Designing a minibinder against Cas2

A surface that mixes basic side chains with exposed hydrocarbon poses a double problem: a binder must cover the nonpolar patches while leaving charged and polar groups with suitable partners. Such a surface was the site here, on the CRISPR-associated endonuclease Cas2 from the Patescibacteria group. All structures and outcomes below were computed, not measured, so even the plausible effects on binding remain predictions.

Target sequence: MVKSIPLTKMILLTLAGLADTAVDLGNLTTAVGQRYGSAWRRGGQEYVAELKRLRRKQILRTTINQLRYRKYITARSVGQRLLITLTNKGHAATIVYRLKLAKPHPPGRYTVVIFDVPESQAAARKQLRLLLKQGGFCKLQQSVWLSQTNTYQTVAEFVQQTKLFEWVNVYQADHLLHPPRRAS

Starting binder, 72 residues: DEELEDLKDEFLEVRDKANAAKKKGKGKGNLKKIKSYKQQAKLIKFMFTALYFYKYDDEDEFDKQEPVFKDV

Modelled complex:
């Protein structure tokens, strides 16, 4: 049930999925529904009521201004649309949700993270493992983790935002000789 | 929350190491240490923010925590 995710967080998650795309405010509620529509059916009347409130441009604009004020996003006008970019804070605030809400791969396909982080970066290695654990990744080896969910883009963005690409790589994989059991 | 407190403690440790390295001056190996500690501090702040907002949805309470994570 998605009842515990506030509407402002759902908007921020939708914006994270759109990246640096100019959006029409009137179409944003449609984008939220497309990305999280199955969640609203499980979330019940409160979630449906929040989506209906969002259709009002005044409420949507107020929400966007609040996200800007709290520095989750930056925004500038491009015609009648907004070009919205998540800040580092916006990415951080959404990443665990995005990992946990990721849709599964088809059977036999995995997102794989490998890393070789030097001892001088011990905190970075520790935090990477913490993120992967939060994301439900299964540890195959000390530095090889994988998930049956489609988390490639989310992890790639994390590596980029935290500047770990020297030591961390992300792959989509299939044809594993010994597929892991599902992560619990 | 133990995980969030551990992250806060780890940030402070890395901050202290960065400050100690800054006091030793601008030797080439020392500048690399300072840069490394700054990168690690930024990552710890990122992870604290990520875990905090997943576990708690209280932006006002987060704002009270944020000053602990001043740039190194």
């Amino acid at each position: 049930m998605v009842k515990s995710i506030p509407l402002t967080k759902m908007i921020l998650l939708t914006l994270a999925g759109l990246a640096d795309t100019a959006v029409d405010l009137g179409n944003l509620t449609t984008a939220v529904g497309q990305r999280y529509g199955s969640a609203w059916r499980r979330g019940g009347q409160e979630y449906v009521a929040e989506l209906k409130r969002l259709r009002r441009k005044q409420i949507l604009r107020t929400t966007i201004n609040q996200l800007r004020y709290r520095k989750y996003i930056t925004a500038r006008s491009v015609g009648q649309r907004l070009l919205i970019t998540l800040t580092n804070k916006g990415h951080a605030a959404t990443i665990v949700y995005r990992l946990k809400l990721a849709k599964p791969h088809p059977p036999g396909r995995y997102t794989v993270v490998i890393f070789d982080v030097p001892e001088s970066q011990a905190a970075a290695r520790k935090q990477l493992r913490l993120l992967l654990k939060q994301g439900g990744f299964c540890k195959l080896q000390q530095s090889v983790w994988l998930s049956q969910t489609n988390t490639y883009q989310t992890v790639a963005e994390f590596v980029q935002q935290t500047k770990l690409f020297e030591w961390v790589n992300v792959y989509q994989a299939d044809h594993l000789l010994h597929p892991p059991r599902r992560a619990s | 929350d133990e995980e969030l407190e551990d992250l806060k403690d780890e940030f402070l440790e890395v901050r202290d190491k960065a400050n100690a390295a800054k006091k030793k001056g601008k030797g080439k190996g020392n500048l690399k240490k300072i840069k490394s500690y700054k990168q690690q501090a930024k990552l710890i702040k990122f992870m604290f923010t990520a875990l905090y907002f997943y576990k708690y949805d209280d932006e006002d309470e987060f704002d009270k925590q944020e000053p602990v994570f001043k740039d190194v």

The binder's second helix made most of the contacts, reaching from the target's Ser120 loop past Gln127 and Leu130 to the helix bearing Ala92 and Val96. Its first helix lay near target Lys126, and its third near target Arg70 and Lys89. Each design was made from, and compared with, the best so far, called the parent sequence.

Design 1. With Leu51→Ala in the second helix and Phe62→Leu in the third, the modelled interface was essentially unchanged. Binder Leu51 had rested against target Leu130 and Gln134, whereas alanine made no lasting contact. Binder Phe62 had lain along target Lys89, while leucine only grazed target Tyr72. Binder Phe53 gained contacts with target Lys9, Leu12 and Tyr97, which may have offset the losses. Neither edit was kept.

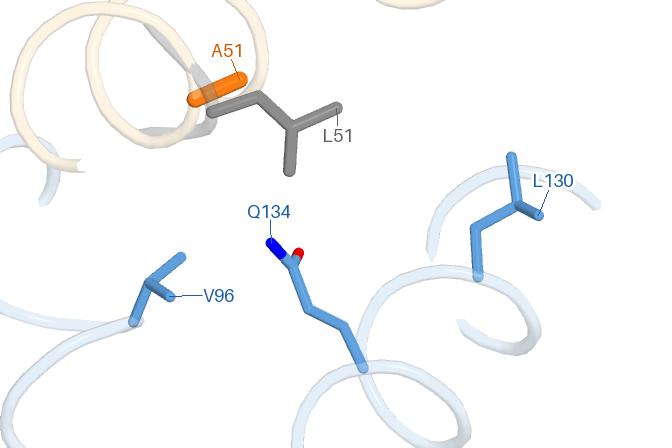
Leu51→Ala near target Val96, Leu130 and Gln134, with the old side chain gray, the new one orange and target residues blue. The close-ups each come from a single predicted structure, whose polar contacts are dashed; some don't hold up in repeat predictions, and the text doesn't count them.

Design 2. Glu10→Lys in the first helix and Glu66→Asp in the third gave a poorer predicted binder. Binder Glu10 had formed a salt bridge with target Lys126 and a hydrogen bond with Gln127; lysine lost both and only brushed Ala123. The shorter Asp66 gave up a faint contact with target Lys89. Reversing the charge beside Lys126 was the likelier cause, although the edits were not separated. Both were dropped.

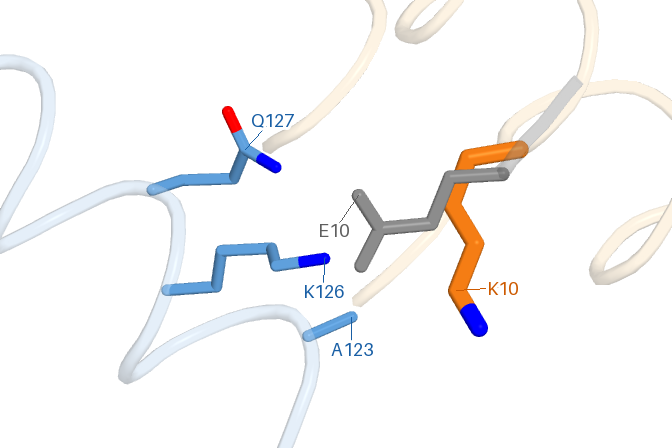
Glu10→Lys near target Ala123, Lys126 and Gln127.

Design 3. Glu59→Gln, in the third helix, left predicted binding about where it was. The salt bridge to target Arg70 became a hydrogen bond, and the side chain still lay against target Arg70 and Tyr72. A negative charge here seemed dispensable, perhaps because binder Asp60 and Asp63 also paired with Arg70. The parent sequence stood.

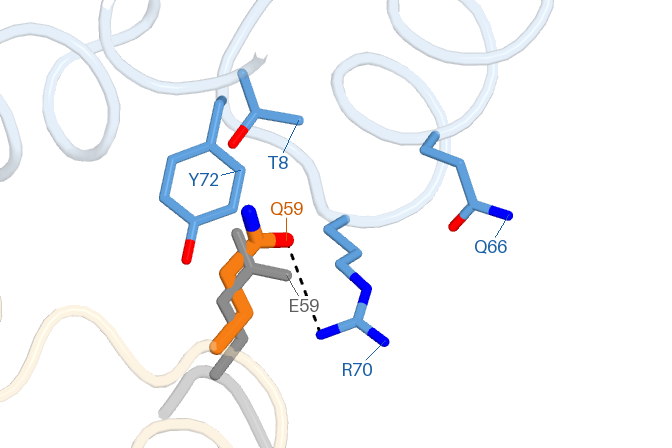
Glu59→Gln near target Thr8, Gln66, Arg70 and Tyr72.

Design 4. Glu3→Asn made no appreciable difference to the modelled interface. Near the start of the binder's first helix, both side chains merely skimmed target Leu130 and Gln134, so neither length nor charge had much to act on. The edit was not retained.

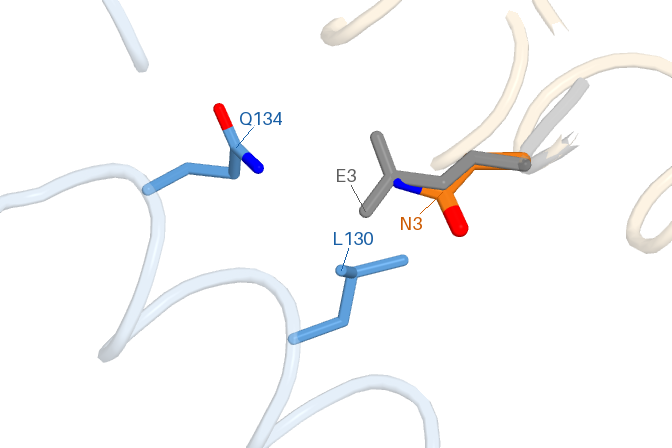
Glu3→Asn near target Leu130 and Gln134.

Design 5. When Phe46→Tyr in the second helix was combined with Glu59→Leu, the modelled interface improved. Binder Phe46 had sat among target Asn88, His91, Ala92, Ile95, Phe158 and Thr162. Tyrosine kept these neighbours and also reached Gln161, plausibly because its hydroxyl suited the polar rim of the pocket. Binder Leu59 gave up the salt bridge but stayed against target Arg70 and Tyr72, added Thr8, and hydrogen-bonded to Arg70 through its backbone. Neither edit could be credited alone, and both entered the parent sequence.

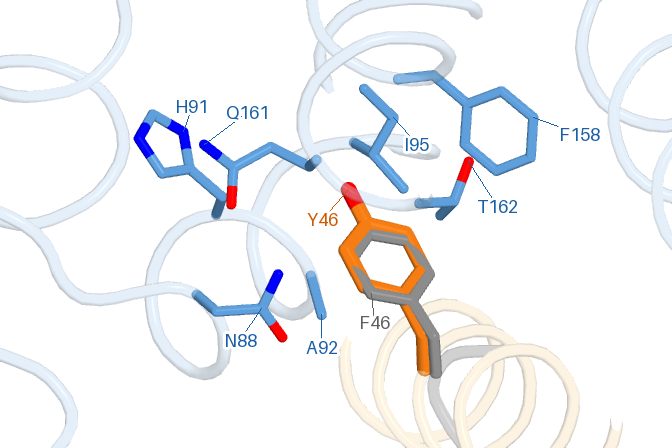
Phe46→Tyr among target Asn88, His91, Ala92, Ile95, Phe158, Gln161 and Thr162.

Design 6. Leu51→Tyr produced a comparable predicted binder. The ring left target Leu130 and Gln134 for Val96, and binder Met47 also lost touch with Leu130. One nonpolar contact had apparently been traded for another. Together with design 1, this suggested a position tolerant of different sizes, and leucine stayed.

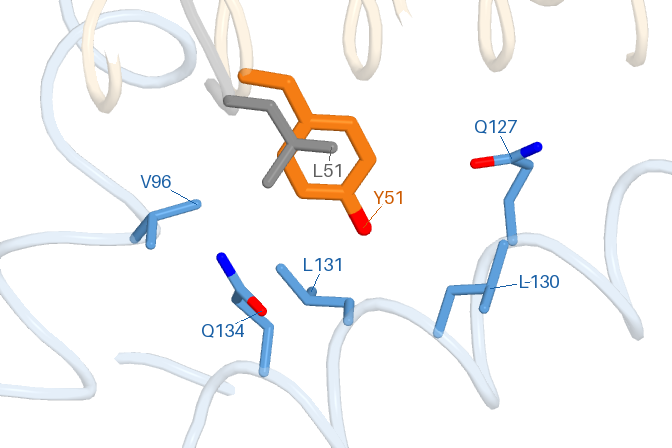
Leu51→Tyr near target Val96, Gln127, Leu130, Leu131 and Gln134.

Design 7. After Ile44→Val, in the second helix, the modelled interface neither improved nor deteriorated. Valine, also branched but one carbon smaller, still leaned on target Gln127, so the extra carbon seemed to contribute little. Binder Gln40 gained a hydrogen bond to the backbone of target Ala122, while binder Gln39 lost contact with target Trp167. The parent sequence kept isoleucine.

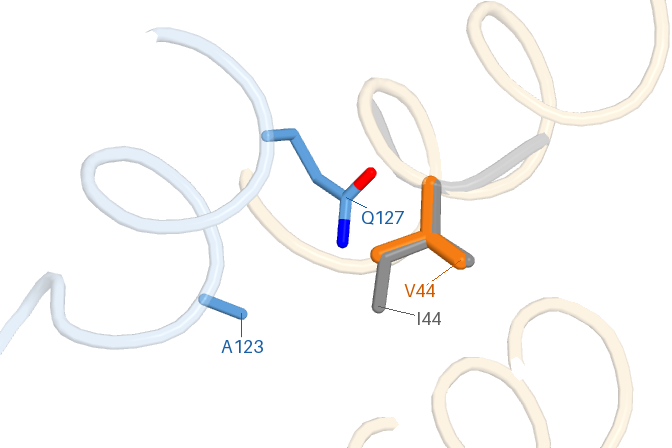
Ile44→Val near target Ala123 and Gln127.

Design 8. Phe53→Lys, toward the end of the second helix, left predicted binding much the same. Like phenylalanine, lysine lay against target Tyr72 and Ala93 and hydrogen-bonded through its backbone to target Lys9. Its hydrocarbon stem probably stood in for the ring, and a backbone bond needs no particular side chain. The edit was not carried forward.

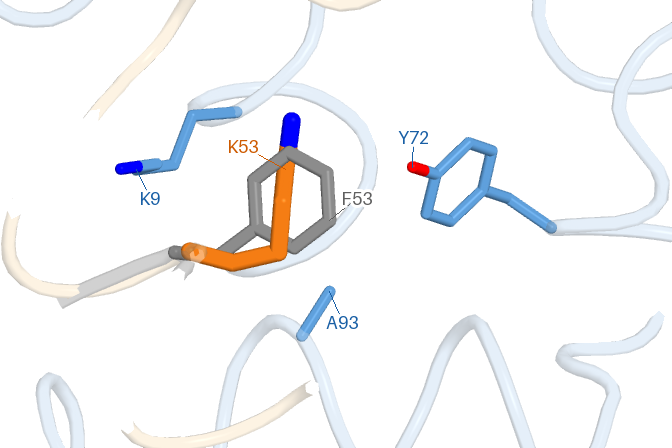
Phe53→Lys near target Lys9, Tyr72 and Ala93.

Design 9. Leu43→Val, in the middle of the second helix, gave a better predicted binder. Leucine had touched target Ala124, Gln127, Phe158 and Thr162, and valine kept all but Phe158. Meanwhile binder Gln39 exchanged its contact with target Trp167 for a hydrogen bond to the backbone of target Thr162. The smaller side chain may have let the helix settle more comfortably, showing that a lost contact need not be a cost. Val43 joined the parent sequence.

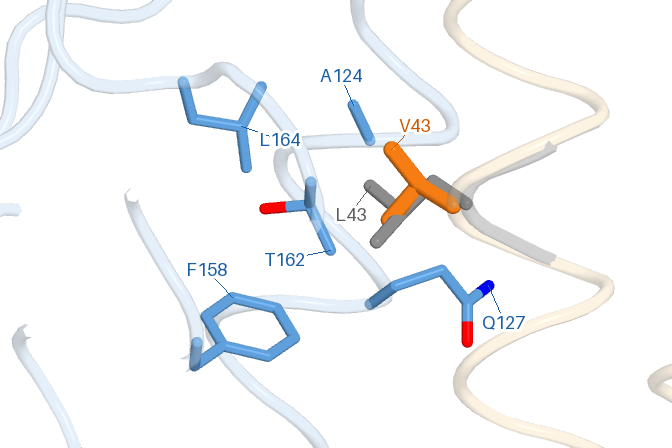
Leu43→Val near target Ala124, Gln127, Phe158, Thr162 and Leu164.

Design 10. With Glu10→Trp, the modelled interface deteriorated. The indole lay against target Ala123, Ala124 and Gln127, but the salt bridge to Lys126 and the hydrogen bond to Gln127 were gone. Binder Ser36 and Gln40 also lost their bonds to the target backbone at Ser120 and, for Gln40, Ala123. New polar contacts from binder Asp57 and Asp63 did not compensate. As in design 2, the result pointed to the value of the carboxylate, and here bulk may also have disturbed its neighbours. Glu10 was retained.

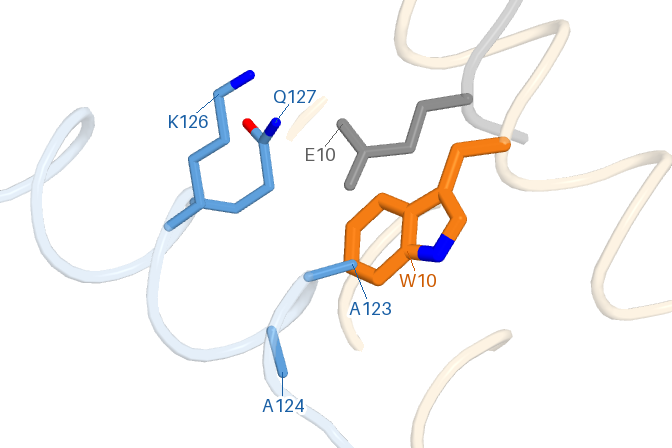
Glu10→Trp near target Ala123, Ala124, Lys126 and Gln127.

Design 11. Gln40→Phe and Phe53→Arg, both in the second helix, yielded a far poorer predicted binder. The complex could not be modelled reliably, so no new contacts could be read. In the parent sequence, binder Gln40 had hydrogen-bonded to the backbone of target Ser120 and Ala123, which a phenyl ring cannot do. Since position 53, beside target Tyr72 and Ala93, had accepted lysine, suspicion fell mainly on Phe40, though arginine was not cleared. Both edits were discarded.

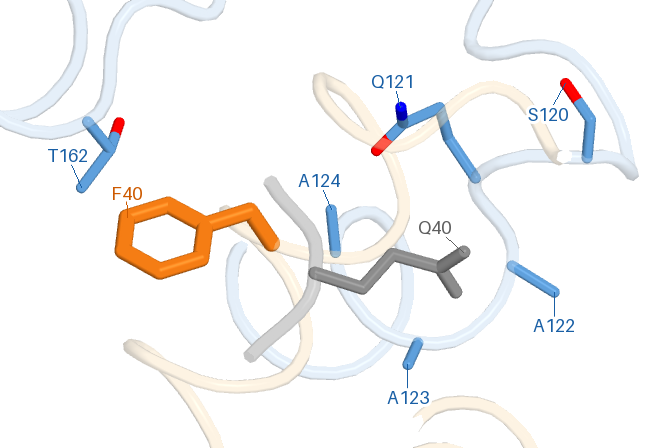
Gln40→Phe, laid onto the parent sequence's pose, near target Ser120, Gln121, Ala122, Ala123, Ala124 and Thr162.

Design 12. Under Ile44→Ala and Leu59→Lys, the modelled interface deteriorated. Alanine scarcely reached target Gln127, which both isoleucine and valine had covered. Binder Lys59 hydrogen-bonded to target Thr8 and stayed against Tyr72, but lost its contact and backbone bond with Arg70. Too little bulk at position 44, a positive charge near target Arg70, or both could have been responsible. The parent sequence was unchanged.

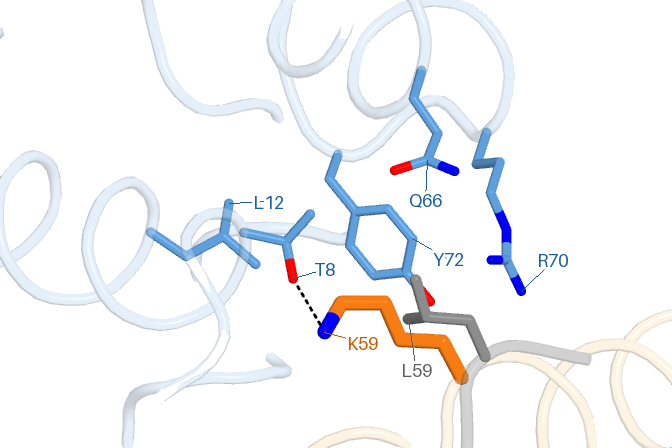
Leu59→Lys near target Thr8, Leu12, Gln66, Arg70 and Tyr72.

Design 13. Val14→Ile in the first helix, paired with Leu59→Glu, made a predicted binder on a par with the parent sequence. Either side chain at position 14 only grazed target Ala123. The restored Glu59 lay against target Arg70 and Tyr72 and hydrogen-bonded to Thr8. Elsewhere, binder Asp57 and Asp63 gained salt bridges to target Lys9 and Lys89, while backbone bonds to Lys9 were lost. That glutamate could return at no evident cost hinted, without proving, that Tyr46 had mattered more in design 5. Neither edit was adopted.

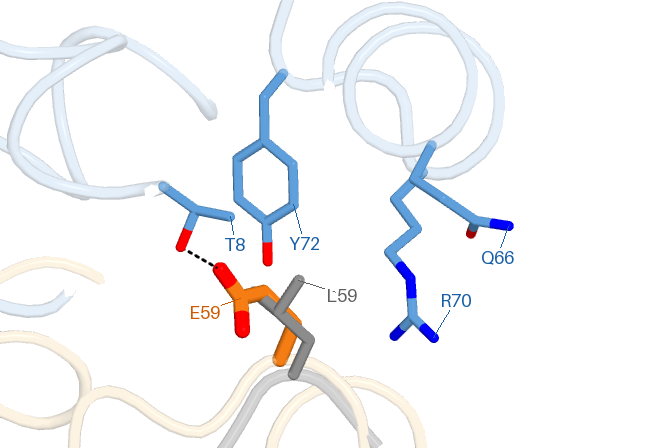
Leu59→Glu near target Thr8, Gln66, Arg70 and Tyr72.

Design 14. Val43→His with Leu51→Phe resulted in a poorer predicted binder. Histidine still touched target Ala124 and hydrogen-bonded to Gln127, but lost Thr162; binder Phe51 met target Leu130 and Leu131 instead of Leu130 and Gln134. Binder Glu10 lost its salt bridge to target Lys126, and binder Ser36 its bonds to target Ser120 and Gln121. Because position 51 had tolerated tyrosine, crowding at position 43 was the more plausible explanation. Both edits were set aside.

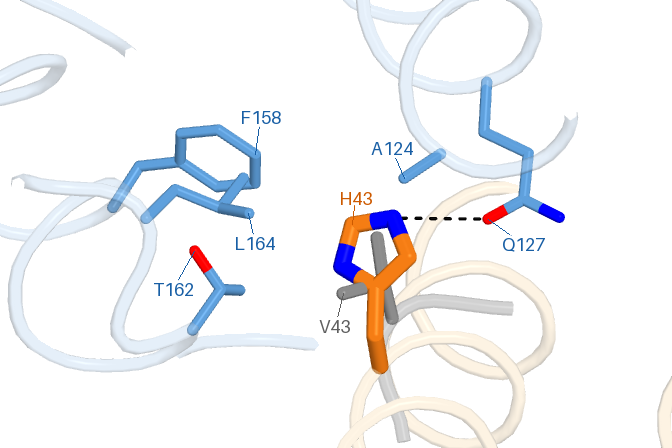
Val43→His near target Ala124, Gln127, Phe158, Thr162 and Leu164.

Design 15. Leu59→Phe left the modelled interface about level with that of the parent sequence. The ring kept leucine's contacts with target Thr8, Arg70 and Tyr72 and spread to Lys9, Leu12 and Leu67, although the backbone bond to Arg70 disappeared. The contacts did not clearly explain why wider coverage brought no gain. Leucine remained.

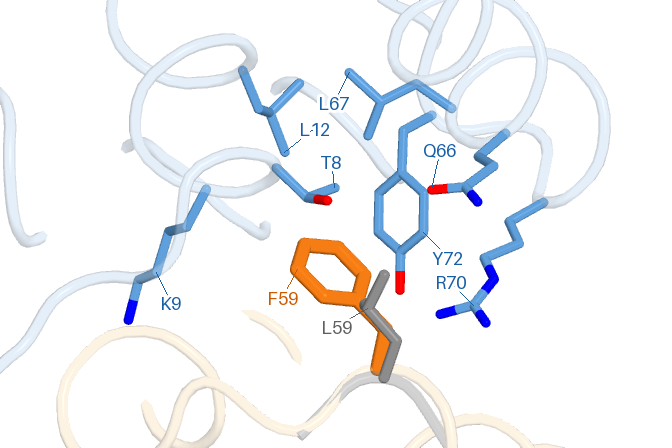
Leu59→Phe near target Thr8, Lys9, Leu12, Gln66, Leu67, Arg70 and Tyr72.

The best sequence overall was design 9, which carried Leu43→Val, Phe46→Tyr and Glu59→Leu. It was a far better predicted binder than the starting sequence, and its interface was modelled with confidence.

Final binder: DEELEDLKDEFLEVRDKANAAKKKGKGKGNLKKIKSYKQQAKVIKYMFTALYFYKYDDLDEFDKQEPVFKDV

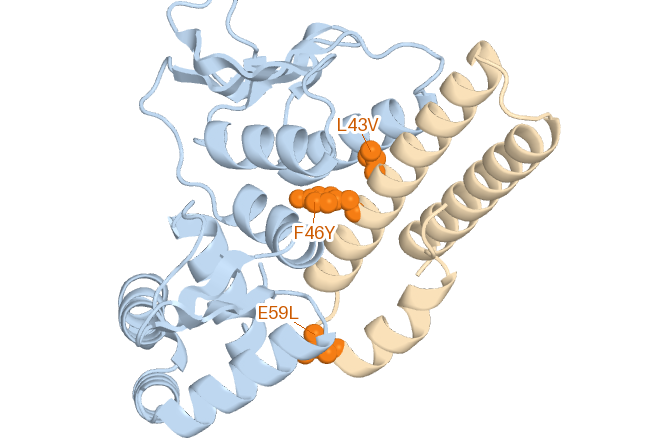
The final complex, with the target pale blue, the binder pale orange and the side chains that differ from the start as orange spheres.

For this target, the predictions favored a central helix with a compact branched residue at binder position 43, against target Ala124 and Thr162, and an aromatic residue, probably best as tyrosine, at position 46 between target His91 and Phe158. Isoleucine or valine served at position 44. Binder Met47 and Tyr54 covered nonpolar patches around target Leu130 and Val96, but were never varied. The polar contacts to preserve were those of binder Glu10 with target Lys126 and Gln127, and of binder Ser36 and Gln40 with the target's Ser120 loop. Acidic residues at binder positions 60, 63 and 66 paired with target Arg70 and Lys89, though their worth was not isolated.

Binder positions 3, 51 and 53 appeared more permissive, as did position 59 with neutral or acidic side chains, and added contact there did not by itself improve predicted binding. The clearest thing to avoid was replacing Glu10. On the weaker evidence of paired edits, the predictions also disfavored rings at positions 40 and 43, alanine at 44, and a positive charge at 59 beside the target's Arg70.